Side-chain edits in a minibinder directed at an AbiEii/AbiGii family toxin

The target, a nucleotidyl transferase AbiEii/AbiGii toxin family protein from Pseudomonadota, has the sequence: MKIIRPYAADDYPDFFEDPDTSVIVLSARRTFWEKATALHAEAHRPAESQTPQYFSRHYYDLAMLLDTDEGNAAATDFDLLAQVAQHKTAFFRSGWASYDTAKPGSLRLMPDEARIKDLRADYRAMAPMMFDENPPSFDKLLAKIAVLQEAINR

The starting design, a 66-residue minibinder, has the sequence: MITQEEIKEMQDIAFDLHELTNKILGDDAKSKEDKKAVRKIKDILEEALISLAKLYKEVKKRDEAQ

A model of the two together, with the target as the first chain:
């Protein structure tokens, strides 16, 4: 598989120094923060707005990334978090998503308590679509995510 | 031979398309006729997601046997 340097790579100078390896590593680290900032936006979703169906997949994906070397390395890369949050602020102007607070000290990964029952049900409904034959429970995912949130906001 | 990575890429795209159909179906500005058509597309995407999960499990077993 050949990786053509994406046009966005010219906007992110940290991609240059080993383009094939740097693109793969940054893509995995960027995916980590894309998921985390999606969770942050969901935590700020207005009560009248419905969570999209199968949104619970993002909680699963983030929790599974924490089991990888790339995810653990990403979790301390707060400069990349800032880049992802700034990009989302500039290009995805949902007034409620609060991307300007998606930073250490104020990052929200845990869903609003009022939404957990619906997210748990959504996660169960996703089972036929999951690659994992024995996925962890949604509550186990949240337990891992809570540890991450505490670490980032310390 | 199809790879686990290719199947995962297809899954990611299918979930994104499914999410877009939900945004359209929840948009009160869209006509009932258009929503009916988009709901059929949503149903097809759900079938595709189920099939991708089955394919992934088959391919994973094949790759582990090698």

The site comprises two stretches of the target, each part loop and part helix. One runs from Pro52 to His58 and includes Gln53, Tyr54 and Arg57. The other runs from Met126 to Glu133 and presents the hydrophobic side chains of Met129 and Phe131. The binder's first helix spans both stretches, while its second lies mainly along the latter.

All structures here are models, and every effect on binding is a prediction from a calculated interface score, with no experiment behind it. Each round makes an edit to the incumbent, the best design up to that point, and compares the two.

Round 1 makes the edit K42H, which is level with the incumbent by the score. Lys42, on the binder's second helix, hydrogen-bonds to the target's Gln53, whereas histidine only grazes it. The binder's Glu46 meanwhile gains a hydrogen bond to the target's Tyr54, which may offset the loss. Lys42 stays.

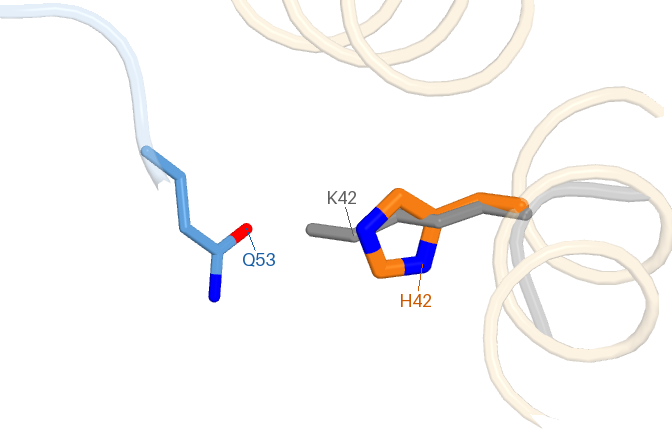
K42H beside the target's Gln53, with the old binder laid onto the new pose; in the close-ups the old side chain is gray, the new one orange and target residues blue. The close-ups each come from a single predicted structure, whose polar contacts are dashed; the text follows the consensus of the predictions, so the two can differ.

In round 2, E19S leaves the score essentially unchanged. Glu19, on the first helix, rests against the target's Pro52 and forms a salt bridge with Arg57. The short serine hardly reaches Arg57, and the binder's Phe15 also loses touch with the target's Met126. The salt bridge thus seems dispensable in this design, although glutamate is retained.

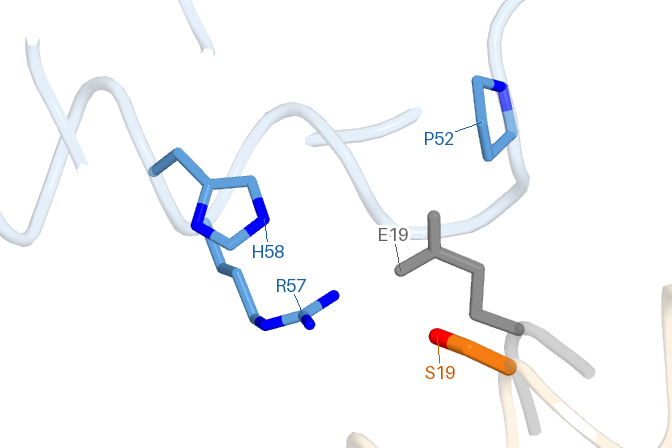
E19S with the target's Pro52, Arg57 and His58.

A53L, in round 3, is far inferior by the score. Ala53 of the second helix sits against the target's Met129. Leucine reaches Phe131 as well, but the pose shifts, and the binder's Glu19, Glu46 and Ile50 come away from Pro52, Met129 and Pro128, respectively. The helix probably lies too close to the target here to accommodate the extra bulk.

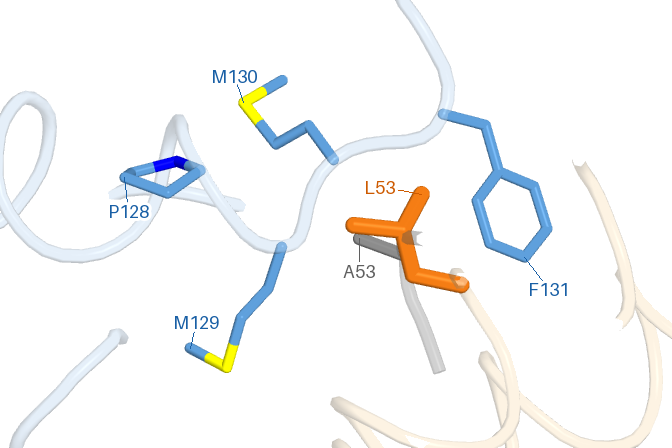
A53L with the target's Pro128, Met129, Met130 and Phe131.

Round 4 introduces N22D, and the variant is superior by the score. Asn22, on the first helix, merely brushes the target's Gln53. Aspartate packs against Pro52 and hydrogen-bonds to the Gln53 backbone, plausibly because a carboxylate is a strong acceptor for an exposed loop amide. In addition, the binder's Glu19 gains a hydrogen bond to His58, and its Ile50 settles on Met129. This design becomes the incumbent.

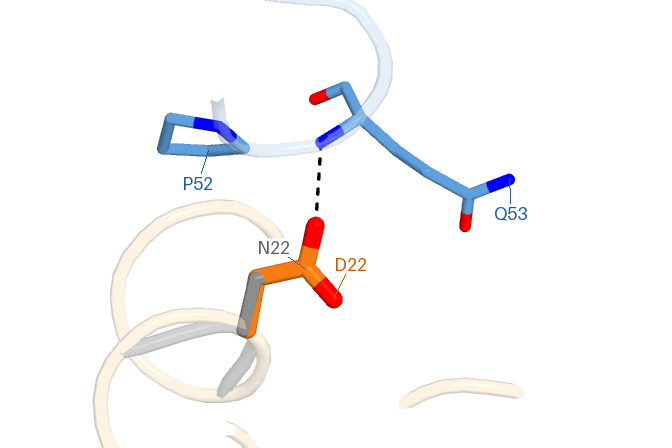
N22D with the target's Pro52 and Gln53, the old binder laid onto the new pose.

With F15D in round 5, the design is greatly inferior by the score. Phe15, on the first helix, links the two stretches of the site by packing against the target's Tyr54, Arg57, Met126 and Met129. The aspartate variant cannot be placed on the target with confidence, so its contacts are unknown. A small, charged group presumably cannot replace a ring in these largely nonpolar surroundings, even with an arginine nearby.

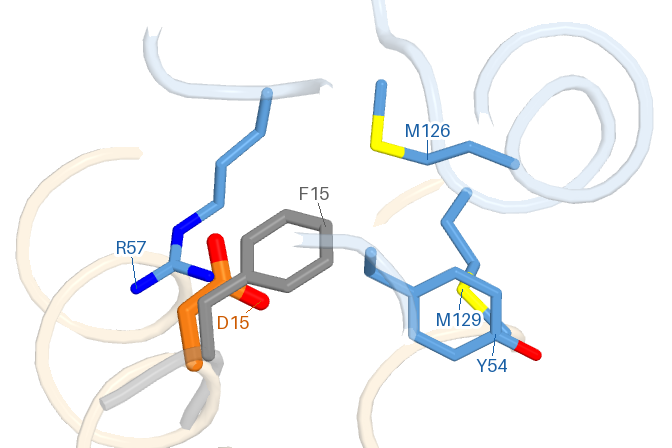
F15D with the target's Tyr54, Arg57, Met126 and Met129, the variant laid onto the earlier design's pose.

Round 6 tests Y56F, which the score does not distinguish from the incumbent. At this second-helix position, tyrosine and phenylalanine both lie against the target's Phe131. The hydroxyl appears to add little, and the incumbent stands.

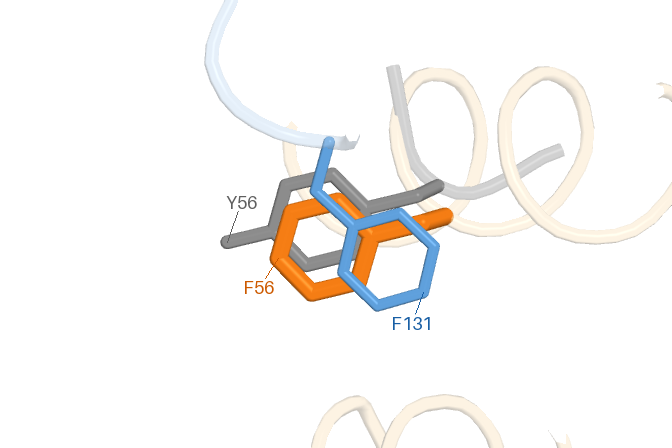
Y56F beside the target's Phe131.

The edit in round 7, F15Y, is inferior by the score. Tyrosine keeps the packing with the target's Arg57 but gives up that with Tyr54, Met126 and Met129. The binder also loses the hydrogen bond from Glu19 to His58, and the packing of Asp22 on Pro52 and of Ile50 on Met129. The added hydroxyl may be too long or too polar for the space that phenylalanine occupies.

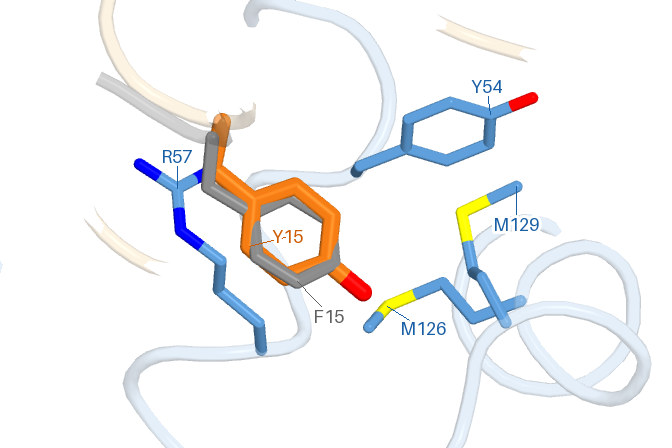
F15Y with the target's Tyr54, Arg57, Met126 and Met129.

In round 8, L49V scores about the same as the incumbent. Valine preserves the contact that Leu49, on the second helix, makes with the target's Met129, so a smaller hydrophobic group seems sufficient. The binder's Asp12 comes near the like-charged Asp61 of the target, without an evident net cost. Leucine is kept.

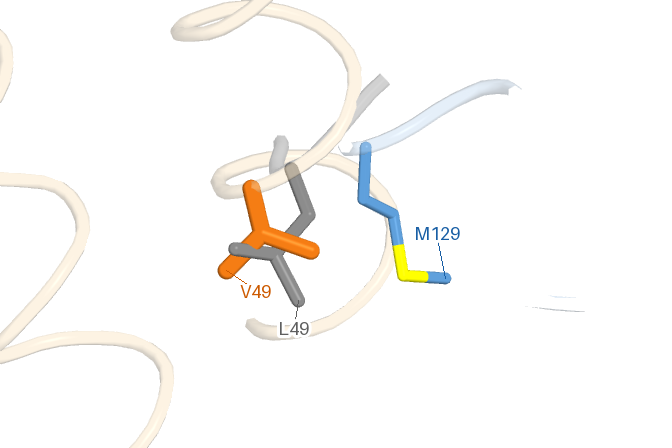
L49V beside the target's Met129.

Round 9 brings K23F, which proves superior by the score. Lys23, on the first helix, makes only glancing contact with the target's Asp11, and phenylalanine has no persistent partner on the target at all. The contacts therefore do not explain the gain. The variant takes over as incumbent, carrying both N22D and K23F.

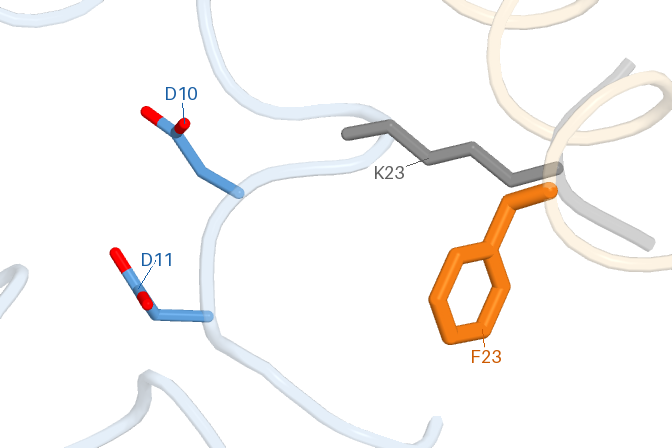
K23F with the target's Asp10 and Asp11.

L52E, the edit of round 10, is inferior by the score. Position 52 of the binder's second helix scarcely touches the target's Phe131 as either leucine or glutamate, so the contacts offer no explanation. One possibility is that leucine supports the packing between the binder's helices, a role poorly suited to a charged residue.

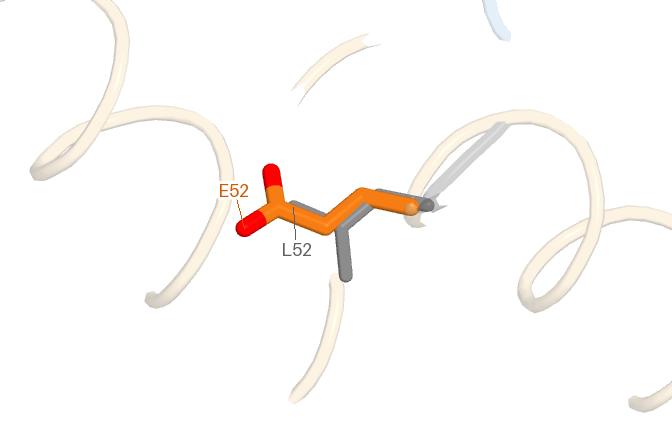
L52E, with no target residue close enough to be drawn.

Round 11 applies Y56F to the incumbent that now includes Phe23, and the two are comparable by the score. Either ring packs against the target's Phe131, which agrees with round 6 in suggesting that the hydroxyl is optional. Tyr56 remains.

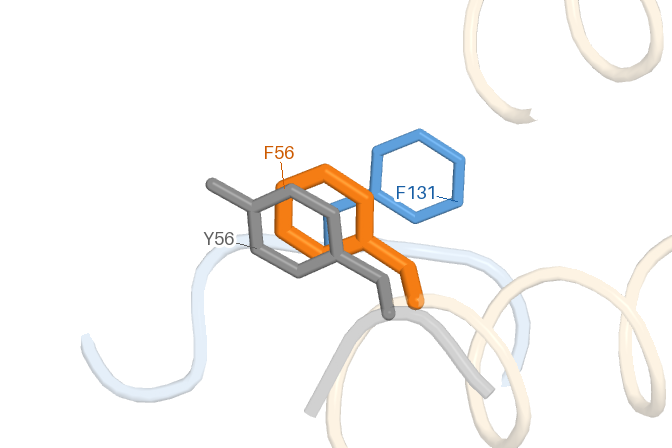
Y56F next to the target's Phe131.

In round 12, E19K yields a design that is far inferior by the score. The incumbent's Glu19 packs against the target's Pro52, pairs with Arg57 and hydrogen-bonds to His58. Lysine does none of this and only skims the target's Asp11. The binder moves, drawing Asp22 off Pro52 and Ile50 off Met129. Since serine is tolerated in the starting design, the likely problem is a long, positive side chain facing Arg57, more than the missing salt bridge.

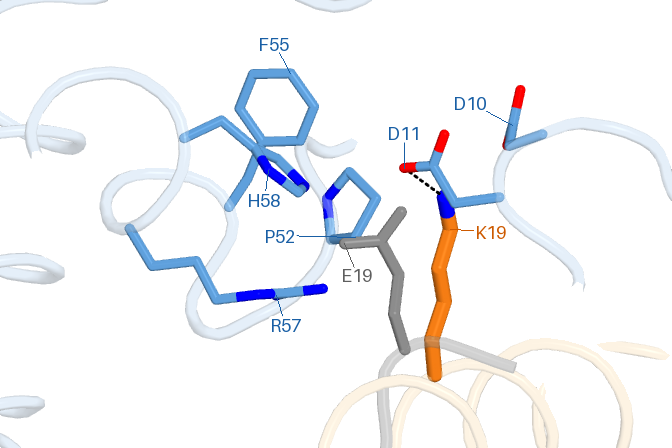
E19K with the target's Asp10, Asp11, Pro52, Phe55, Arg57 and His58.

By the score, the A14G variant of round 13 is inferior. Neither alanine nor glycine at this first-helix position holds a contact with the target. Elsewhere, the binder's Ile13 gains packing on the target's Tyr12, and its Asp16 presses against the target's Asp11, bringing like charges together. That repulsion, or glycine's tendency to loosen a helix, could account for the decline.

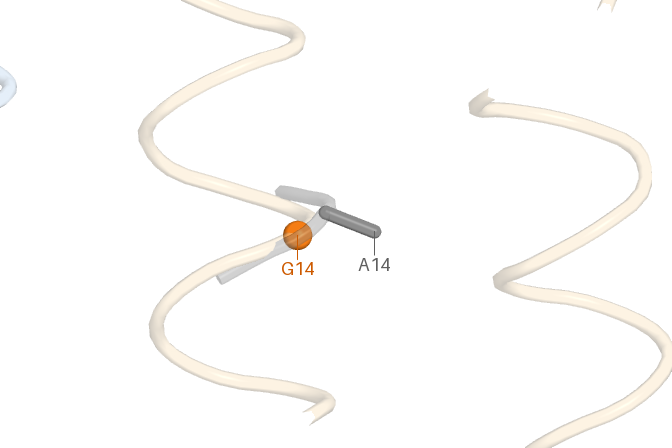
A14G, with no target residue near enough to be shown.

Round 14 makes the edit I7V, with no appreciable change in the score. Ile7, early in the first helix, packs against the target's Phe131, and valine does so too despite being one carbon smaller. The exact size seems to matter little, and the edit is not adopted.

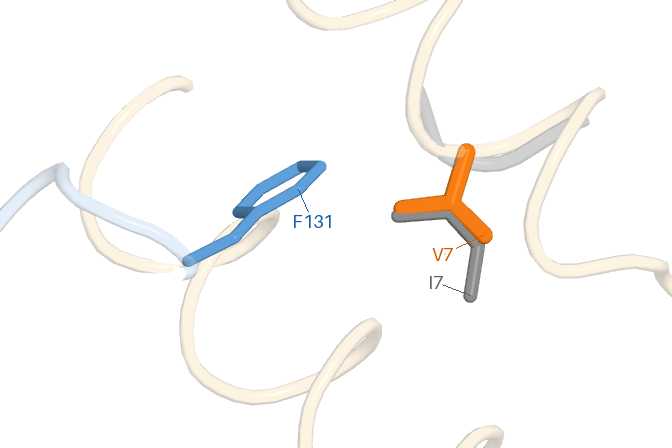
I7V beside the target's Phe131.

Q11K, in round 15, is on a par with the incumbent by the score. The binder's Gln11 hydrogen-bonds to the backbone of the target's Met129 and lies against Phe131. Lysine loses the bond but keeps the packing, probably through its aliphatic stem, while the binder's Leu52 gains contact with Phe131. These changes may cancel, and Gln11 stays.

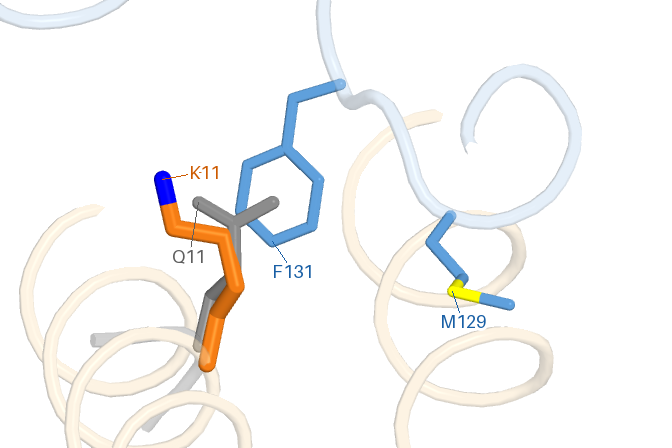
Q11K with the target's Met129 and Phe131.

Round 16 tests D22G, which is inferior by the score. Glycine has no side chain to pack against the target's Pro52 or bond to the Gln53 backbone. It makes no lasting contact, and the pose changes. Together with the gain over asparagine, this suggests that aspartate helps fix the first helix against this loop.

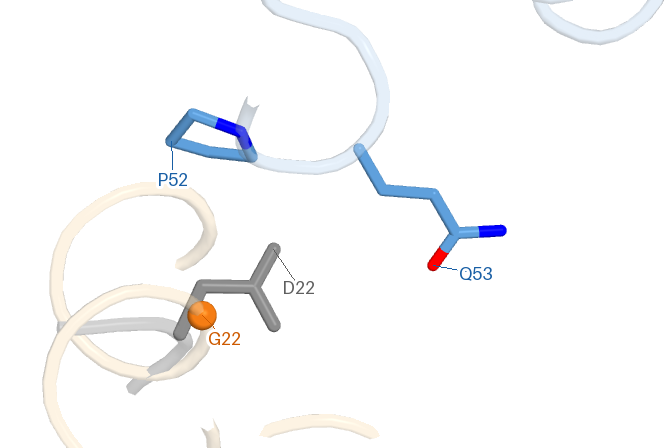
D22G with the target's Pro52 and Gln53.

In round 17, the score rates E46I inferior to the incumbent. Glu46, on the second helix, packs against the target's Tyr54 and Met129, both of which isoleucine only just reaches. The binder's His18 gains a hydrogen bond to Gln53, but its Asp22 parts from Pro52. Reach and flexibility appear to count for more here than hydrophobicity.

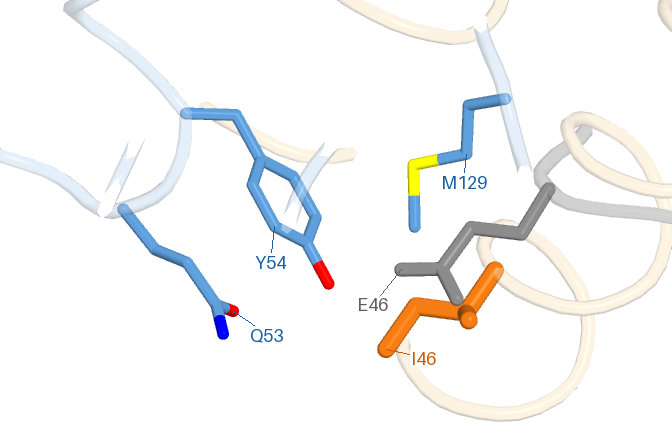
E46I with the target's Gln53, Tyr54 and Met129.

F15L, in round 18, is inferior by a wide margin in the score. Of phenylalanine's partners on the target, leucine retains Arg57 but loses Tyr54, Met126 and Met129, and the binder's Glu46 and Ile50 also leave Met129. Taken with the aspartate and tyrosine variants, this suggests that the position needs a broad, flat and wholly nonpolar side chain.

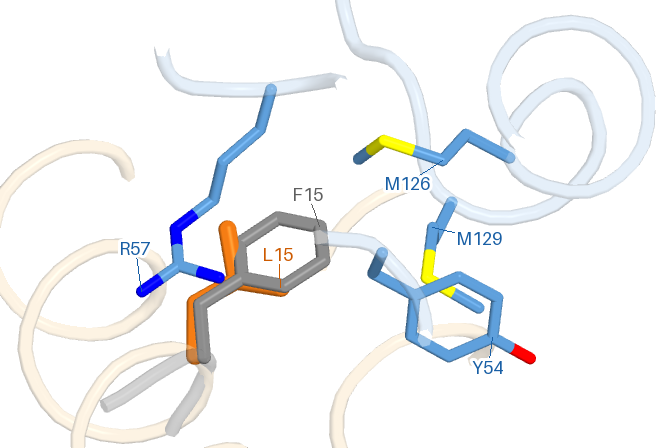
F15L with the target's Tyr54, Arg57, Met126 and Met129.

Round 19 introduces Y56L, and the result is much inferior by the score. Leucine still touches the target's Phe131, but the pose is displaced, and the binder's Ile7, Gln11 and Ala53 all lose their packing on that ring. Because phenylalanine is tolerated, an aromatic face at position 56 probably holds Phe131 where the other binder residues can gather around it.

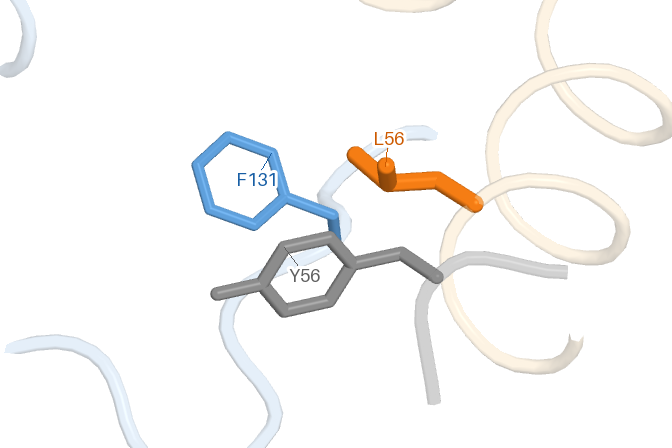
Y56L beside the target's Phe131.

The best design overall is the incumbent established in round 9, which carries N22D and K23F. It is far superior to the starting design by the score, and its interface is predicted with confidence.

Its sequence is: MITQEEIKEMQDIAFDLHELTDFILGDDAKSKEDKKAVRKIKDILEEALISLAKLYKEVKKRDEAQ

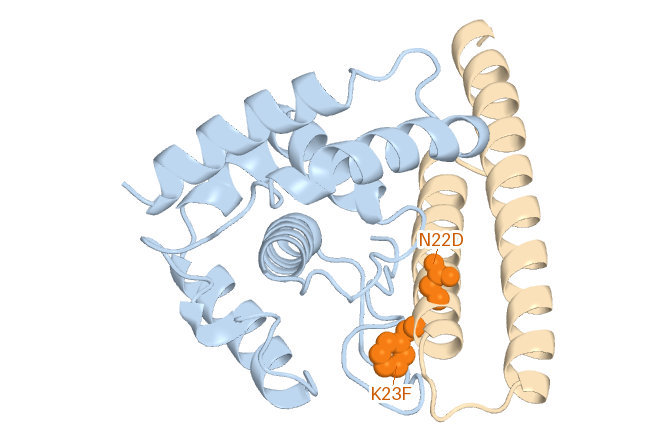
The whole final complex, with the target pale blue, the binder pale orange and the side chains that differ from the start as orange spheres.

The predictions favor a binder that fits closely around the target's Met129 and Phe131. Phenylalanine is preferred at binder position 15, where it bridges Tyr54, Arg57 and the methionines, and tyrosine or phenylalanine at 56, against Phe131. Position 53 is better left as small as alanine, and 46 does better with glutamate than with isoleucine. The surrounding positions are more forgiving, with valine accepted at 7 and 49, lysine at 11 and histidine at 42.

Along the target's Pro52 to His58 stretch, the models favor aspartate at binder position 22, for the Gln53 backbone, and an acidic or small neutral residue at 19, opposite Arg57. They also prefer phenylalanine to lysine at 23, for reasons the contacts do not reveal. The changes predicted to weaken binding are a positive charge at 19, extra bulk at 53, loss of the ring at 15 or 56, a hydroxyl on the ring at 15, glutamate at 52 and glycine at 14 or 22.